The target is dephospho-CoA kinase.

Target sequence: MIIGITGKNAAGKGELAEHLKSKGFVYFSLSDALRDEATKQGLDHSRDVLIKLGTEIRGKFGNGILAVKINEKISKLQNKDIVVDSIRNPGEIEELRKNDGFILIGVHTDSKIRFERLLNRGRTGDSKTFEEFEEHEKKENNDEGSGQQLDKCMGLVDKIINSNGTIEEANDGLDLYLDSLENQ

Starting binder sequence: QESDNPYRALMSESEQASMEEKFEQLKNDPEKAEQMKDMTLDDFFKDFARLFYGGNFGSLEEFDAYAAQQ

Structure prediction before any mutation:
């Protein structure tokens, strides 16, 4: 089974990915190459830096290019359950759907709750208010070109998991969905 | 011919085909015309390999040694 995860920052993607890993899924992230490149350039791994690098790399090599690398890794595995994290552009979804039975999960959490999560984790960057957070998020995810297009990605998912509540509730929602696919 | 390119040789046939597809898509995109105007397929493969394989054939030679053990 090959599952992709998309959604906005602090929506709960990481927790769902960890849940799948605990069930034996092999984990890949489209952002691993971005972290490697940031290190080579002497840059930190902050969200703004990685978004900028991702935009540049997609602009140079095509919107699906990070997914091409992941598909190569997937092709070397047999009989493995796989989770692919950090999906941020429709071109990446197009590439990943070349895998038979690829399932795309969108993780949704309300923006106020996501802002509160980031505040509690010390990860709001320069955003001090909810309005500044929303404005910065719109700039990050402009749904154009080689940048992040998370709203378009959410429109392409096979299932939305709501994560406004607890981690356990989101994990249970995902487990129920996956169980329903096994009975088909 | 192009199979002798050291940057291409480090990629599977499937990865090479995907890279050729992306190159053609970019060449045909009007918004990318200036970016791609003097870009060759060999340069495209070189730029990709430099990004994802460290841009150093020494590191890519370690990958080749791994592949030869398969």
């Amino acid at each position: 089974m090959i599952i992709g995860i998309t959604g906005k920052n602090a929506a709960g993607k990481g927790e769902l990915a960890e849940h799948l890993k605990s069930k034996g899924f092999v984990y890949f992230s489209l952002s691993d190459a971005l972290r490697d490149e940031a290190t080579k350039q002497g840059l930190d791994h902050s969200r703004d830096v990685l978004i900028k690098l991702g935009t540049e790399i997609r602009g140079k090599f095509g919107n699906g290019i990070l997914a091409v690398k992941i598909n190569e890794k997937i092709s070397k595995l047999q009989n493995k359950d796989i989770v692919v994290d950090s999906i941020r552009n429709p071109g990446e979804i197009e590439e990943l759907r070349k895998n038979d039975g690829f399932i795309l999960i969108g993780v949704h959490t309300d923006s106020k709750i996501r802002f509160e999560r980031l505040l509690n984790r010390g990860r709001t960057g320069d955003s001090k208010t909810f309005e500044e957070f929303e404005e910065h998020e719109k700039k990050e995810n402009n749904d154009e070109g080689s940048g992040q297009q998370l709203d378009k990605c959410m429109g392409l998912v096979d299932k939305i998991i709501n994560s406004n509540g607890t981690i356990e509730e989101a994990n249970d929602g995902l487990d129920l969905y996956l169980d329903s696919l096994e009975n088909q | 011919q192009e199979s002798d390119n050291p940057y291409r040789a480090l990629m599977s046939e499937s990865e090479q085909a995907s890279m050729e597809e992306k190159f053609e898509q970019l060449k045909n995109d009007p918004e990318k015309a200036e970016q791609m105007k003097d870009m060759t397929l060999d340069d495209f493969f070189k730029d990709f390999a430099r990004l994802f394989y460290g841009g150093n054939f020494g590191s890519l030679e370690e990958f080749d040694a791994y592949a030869a053990q398969q």

All structures and outcomes here are computed predictions, not measurements.

## Candidate 1

K22Y/K32R/M36F alters the starting binder, whose Lys22, in helix 1, forms a salt bridge with target Glu95 but lies near the like-charged Lys98. Loop residue Lys32 hydrogen-bonds to the target's Gly59 backbone, and Met36, in helix 2, makes no stable contact.

Against the target, this variant is predicted to outperform the starting design, and it becomes the current lead. Tyr22 hydrogen-bonds to the target backbone at Phe61, Gly62, Gly64 and Ile65, and packs against Gly64, Ile65, Val68 and Glu95. Arg32 adds hydrogen bonds to the target's Arg58 backbone and Asn63, while Phe36 meets target Phe61. Aromatic packing and backbone recognition probably outweigh the lost salt bridge, although no single mutation can be credited.

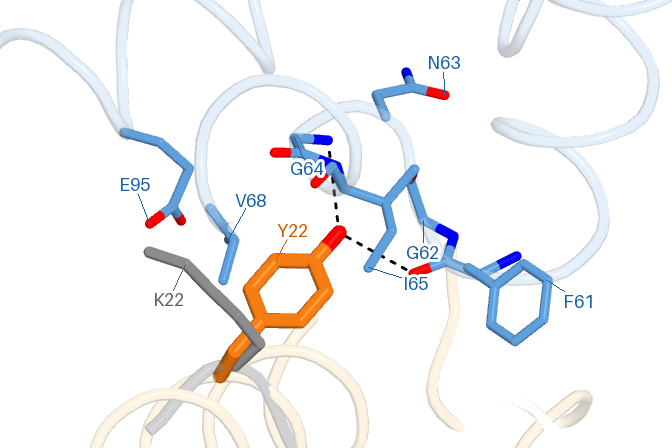
K22Y near target Phe61 to Ile65, Val68 and Glu95, with the old binder overlaid on the new pose (old side chain gray, new orange, target blue). Throughout, dashed lines are the polar contacts of just the one model drawn; the text follows the consensus of the predictions, so the two can differ.

## Candidate 2

S12Y/R32D/G55Q replaces Arg32, with its hydrogen bonds to target Arg58, Gly59 and Asn63. It also changes loop residue Ser12, which bonds to target Glu72, and Gly55, which grazes target Lys40 from helix 3.

Judged against the current lead, the set confers greatly diminished predicted binding. Gln55 packs against Lys40, but Tyr12 only brushes target Lys76 and Asp32 loses stable contact. A short carboxylate likely suits a site lined with backbone carbonyls poorly.

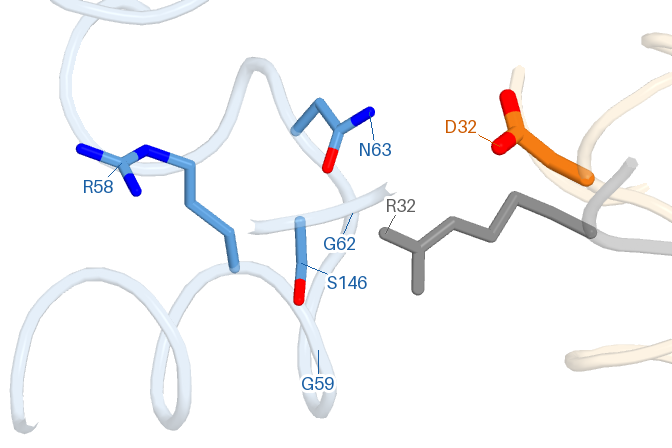
R32D with target Arg58, Gly59, Gly62 and Asn63.

## Candidate 3

In S14F/Q35E/G55A, Gly55 changes along with two hydrogen-bonding residues: Ser14, bound to target Glu72, and Gln35, bound to the target backbone at Gly59 and Lys60.

With the current lead as the baseline, the combination lowers predicted affinity. Phe14 rests against target Glu72 and Ser75, Glu35 disengages, and Ala55 still grazes Lys40. Neither phenylalanine nor glutamate offers a side-chain hydrogen-bond donor, which may explain the decline.

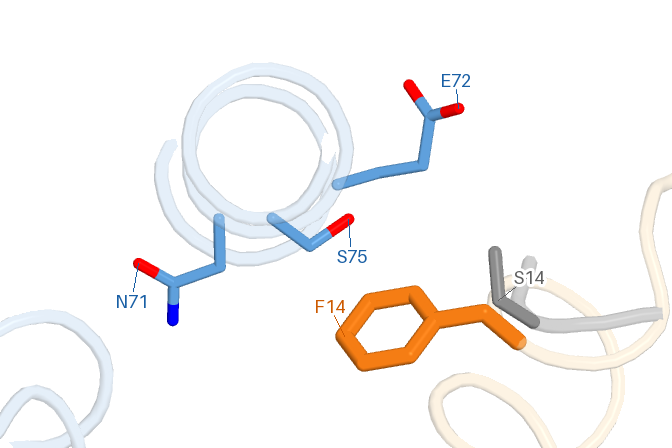
S14F with target Asn71, Glu72 and Ser75.

## Candidate 4

S12R/E15Q/F48G affects Ser12 and Glu15, which both contact target Glu72; Glu15 also forms a salt bridge with target Lys69. Phe48, in helix 3, packs against target Ile65.

Against the target, the variant is predicted to perform far worse than the current lead. No reliable binding arrangement emerges, so new contacts cannot be assigned. Plausible causes include neutralizing the salt bridge and replacing a hydrophobic ring with helix-destabilizing glycine.

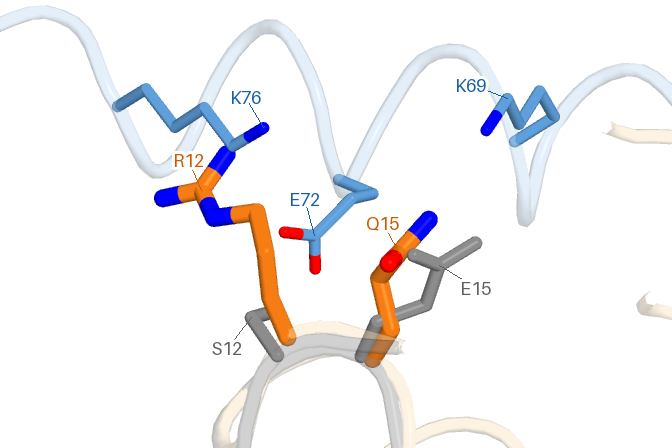
E15Q and S12R with target Lys69, Glu72 and Lys76, overlaid on the earlier design's pose.

## Candidate 5

E15L/F44Y/D47E changes Glu15, the partner of target Lys69, and two helix 3 residues. Phe44 lies against target Phe61, and Asp47 against Lys60 and Phe61.

Judged against the current lead, these mutations sharply diminish predicted binding, and the binder's placement is uncertain. Leucine cannot pair with a lysine's charge, and the Tyr44 hydroxyl may fit poorly in a nonpolar contact, but their effects are not separable.

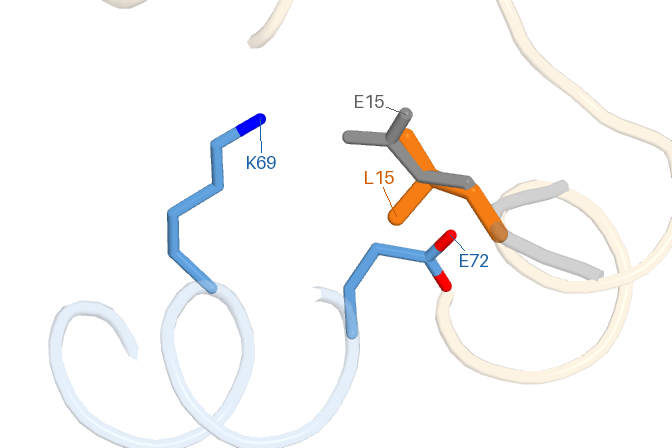
E15L with target Lys69 and Glu72, overlaid on the earlier design's pose.

## Candidate 6

R32F/D47N/G55A revisits Arg32 along the target's Arg58 to Asn63 stretch, Asp47 beside target Lys60 and Phe61, and Gly55 near target Lys40.

Relative to the current lead, the set keeps predicted affinity near baseline, and the lead is retained. Phe32 packs against target Gly59, Gly62 and Asn63, while binder Glu31 picks up a hydrogen bond to Asn63. Asn47 still touches Phe61, and Ala55 changes little. A ring covering this glycine-rich surface can apparently substitute for arginine's hydrogen bonds.

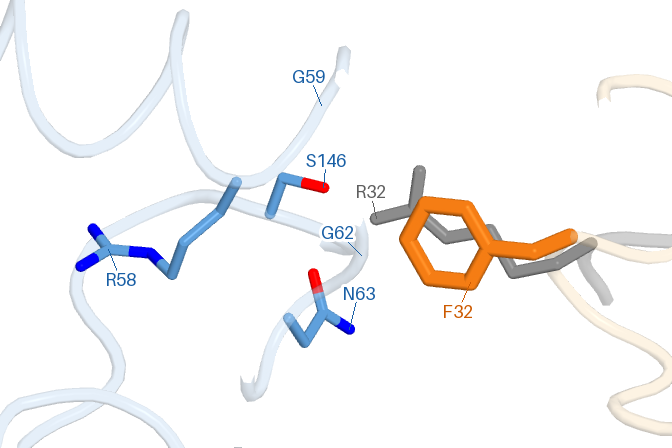
R32F with target Arg58, Gly59, Gly62 and Asn63.

## Candidate 7

E15Q/S18T/G54N combines a change at the salt-bridging Glu15 with changes at Ser18, which lightly touches target Glu72, and Gly54, which has no stable partner.

Against the target, the variant is expected to perform worse than the current lead. Gln15 still packs against Glu72 but loses target Lys69. Thr18 makes only glancing contacts, and Asn54 hydrogen-bonds to target Lys40. That new bond may not compensate for the missing charge pair.

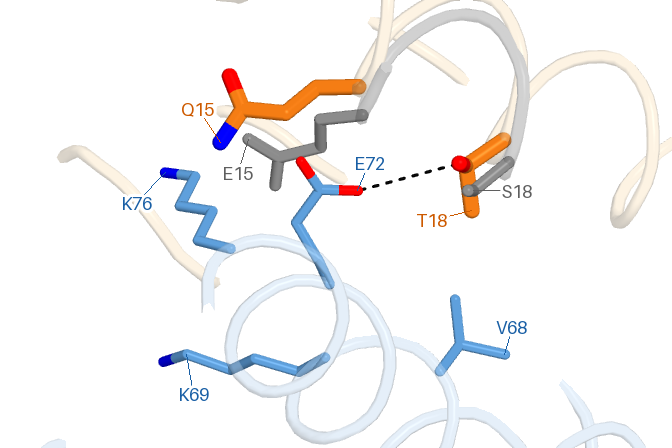
E15Q and S18T with target Val68, Lys69, Glu72 and Lys76.

## Candidate 8

E15K/Q35K/F48Y replaces Glu15, paired with target Lys69; Gln35, bonded to the target's Gly59 and Lys60 backbone; and Phe48, packed against target Ile65.

Judged against the current lead, the combination confers much weaker predicted binding, with no dependable model of the complex. Both new lysines would sit near target lysines, so repulsion is a reasonable explanation. The effect of Tyr48 cannot be read from this result.

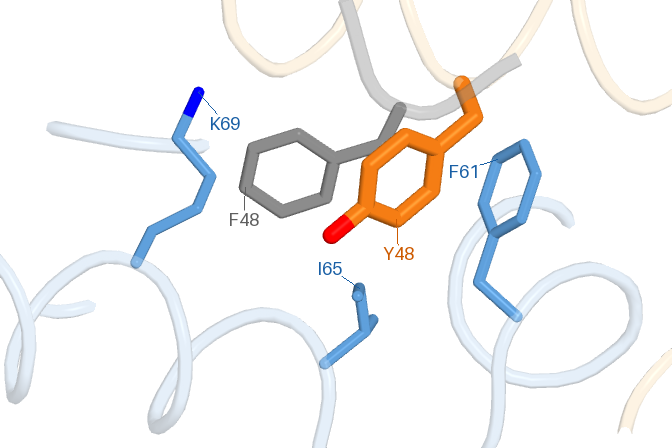
F48Y with target Phe61, Ile65 and Lys69.

## Candidate 9

F44L/D47T/G54Y alters helix 3, where Phe44 and Asp47 both contact target Phe61 and Gly54 has no steady contact.

With the current lead as the baseline, the set lowers predicted affinity substantially and leaves the pose unresolved. Leucine removes an aromatic contact, branched threonine favors helices poorly, and tyrosine adds bulk where glycine had none. Any of these could be responsible.

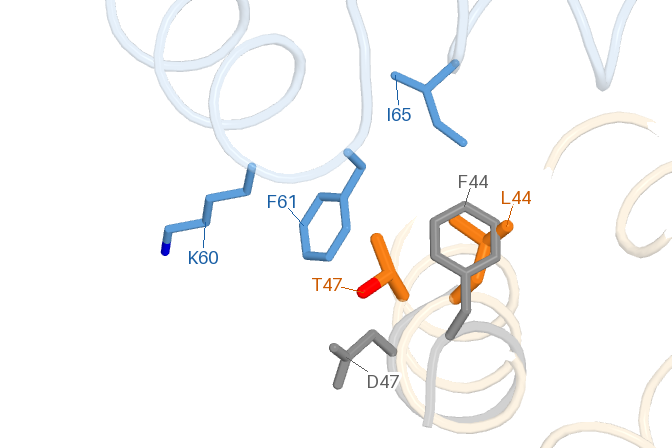
D47T and F44L with target Lys60, Phe61 and Ile65.

## Candidate 10

S18Q/M19A/F52Y changes two lightly engaged helix 1 residues, Ser18 near target Glu72 and Met19 near target Ile65 and Val68. Phe52, in helix 3, packs against Ile65 and Lys69.

Against the target, the variant is predicted to fare much worse than the current lead, and it cannot be placed with confidence. Trimming Met19 or burying a hydroxyl at position 52 might disturb packing, but the contacts do not identify a cause.

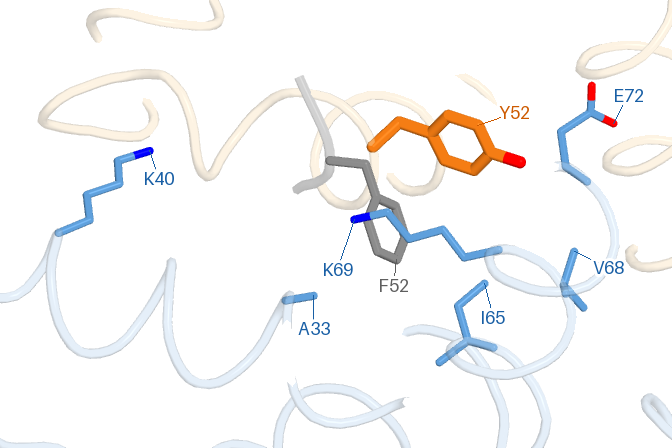
F52Y with target Ala33, Lys40, Ile65, Val68, Lys69 and Glu72.

## Candidate 11

Q35R/F48P/G54S replaces Gln35, a partner of the target's Gly59 and Lys60 backbone, Phe48 on target Ile65, and the unengaged Gly54.

Judged against the current lead, the set greatly diminishes predicted binding and yields no trustworthy pose. Proline probably distorts helix 3 as well as removing a ring, and Arg35 would bring positive charge near target Lys60.

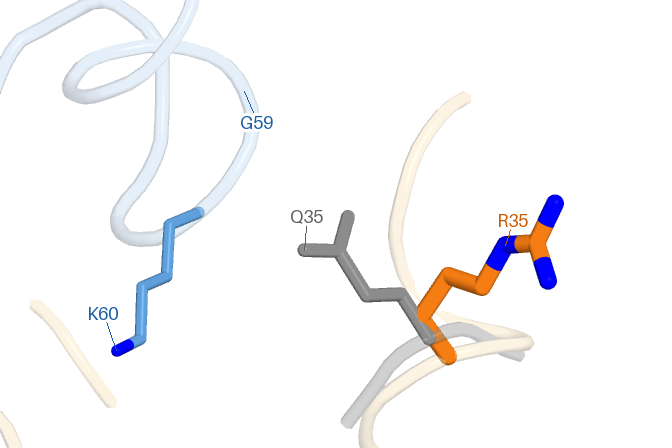
Q35R with target Gly59 and Lys60, overlaid on the earlier design's pose.

## Candidate 12

In M19L/L51F/A67V, the most engaged residue is Leu51, which packs against target Glu37, Ile57 and Phe61 and bonds to Lys40 through its backbone. Met19 skims target Ile65 and Val68, and Ala67, in helix 4, has no stable contact.

With the current lead as the baseline, the combination raises predicted affinity and is carried forward as the new lead. Phe51 keeps the three packing partners and adds target Glu56 and Lys60. Binder Phe52 now supplies the backbone bond to Lys40 and trades Ile65 for Ile57, while Ser18 gains a hydrogen bond to target Glu72. Leu19 and Val67 add no contacts. The larger ring probably fills this surface better, though L51F is not tested alone.

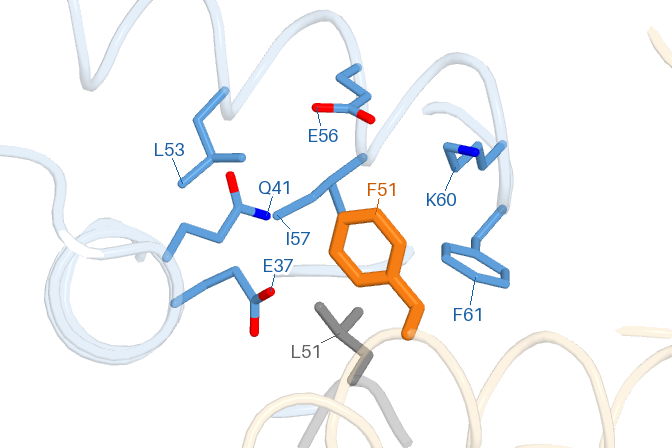
L51F with target Glu37, Glu56, Ile57, Lys60 and Phe61.

## Candidate 13

E20K/F48Y/L60V changes Phe48, which packs against target Ile65, plus binder Glu20 and Leu60, neither of which steadily touches the target.

Against the target, the variant is predicted to perform better than the current lead and replaces it. Tyr48 preserves the Ile65 contact and adds a hydrogen bond to target Lys69. This is the likeliest source of the gain, although Lys20 and Val60 could act indirectly. The same tyrosine appears in candidate 8, suggesting that the accompanying mutations or the earlier background account for that decline.

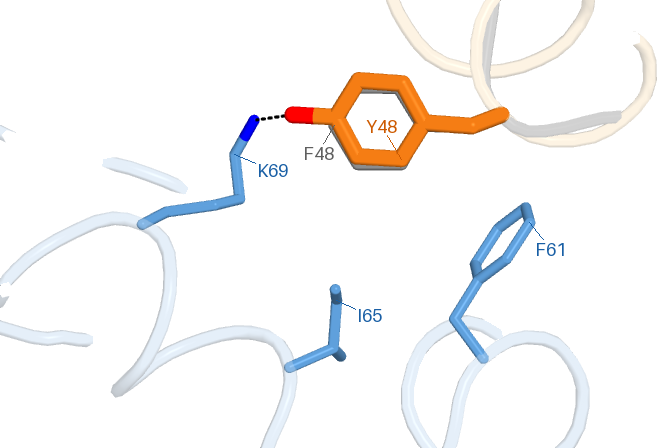
F48Y with target Phe61, Ile65 and Lys69.

## Candidate 14

M11L/D47E/E62A alters Asp47, now only grazing target Phe61, together with binder Met11 and Glu62, which lack stable contacts.

Judged against the current lead, the set confers essentially no change in predicted binding and is not adopted. Glu47 remains marginal, and Leu11 and Ala62 stay unengaged, consistent with minor roles for all three positions.

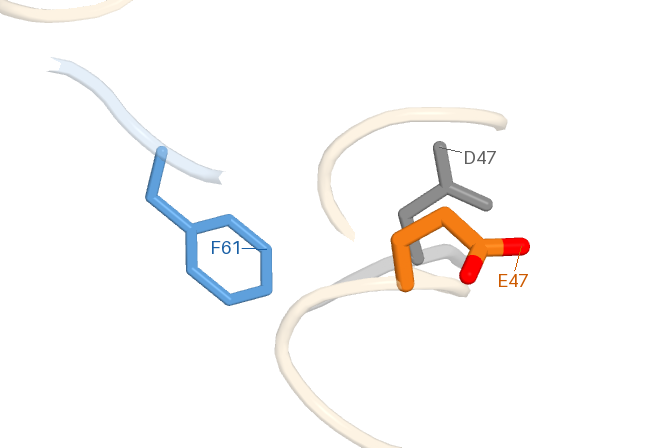
D47E with target Phe61.

## Candidate 15

Q1N/D43E/Q69S replaces binder Gln1 at the N terminus, Asp43 in helix 3 and Gln69 in helix 4, none in steady contact with the target.

Relative to the current lead, the mutations leave predicted affinity about at baseline and are not kept. The new polar residues also make no stable contacts, which probably explains the neutral result.

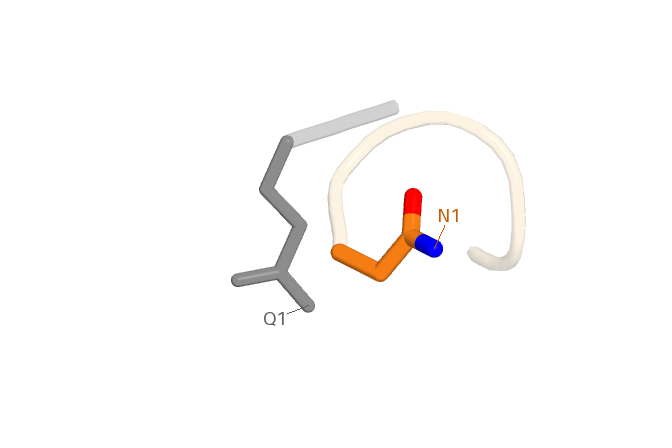
Q1N, with the old binder overlaid on the new pose and no target residue close enough to draw.

## What the predictions favor

Candidate 13 is the best design overall. It carries M19L/E20K/K22Y/K32R/M36F/F48Y/L51F/L60V/A67V and is predicted to bind far better than the starting design, with a confidently modelled interface.

Final binder sequence: QESDNPYRALMSESEQASLKEYFEQLKNDPERAEQFKDMTLDDFFKDYARFFYGGNFGSVEEFDAYVAQQ

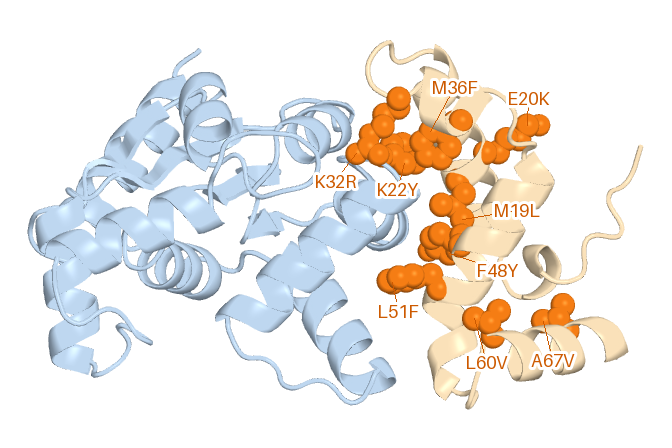
The final complex, with the target pale blue, the binder pale orange and side chains that differ from the start as orange spheres.

The predictions favor an aromatic cluster around target Ile57, Phe61 and Ile65, supplied by binder Phe36, Phe44, Phe51 and Phe52. Tyrosine suits positions 22 and 48, where it both packs and hydrogen-bonds, to the target's Phe61 to Ile65 backbone and to Lys69, respectively. Position 32 favors a large side chain, arginine or phenylalanine, over the target's Gly59 to Asn63 stretch. Neutral polar residues complete the interface: Ser14 and Ser18 at target Glu72, Gln25 at Glu95 and Lys98, and Gln35 at the Gly59 backbone.

Glu15 appears worth keeping, since every candidate replacing it scores lower, although it is not among the final model's main contacts. The predictions also argue against aspartate at 32, charged residues at 35, and glycine or proline at 48. Because mutations are tested in groups, these preferences remain inferences.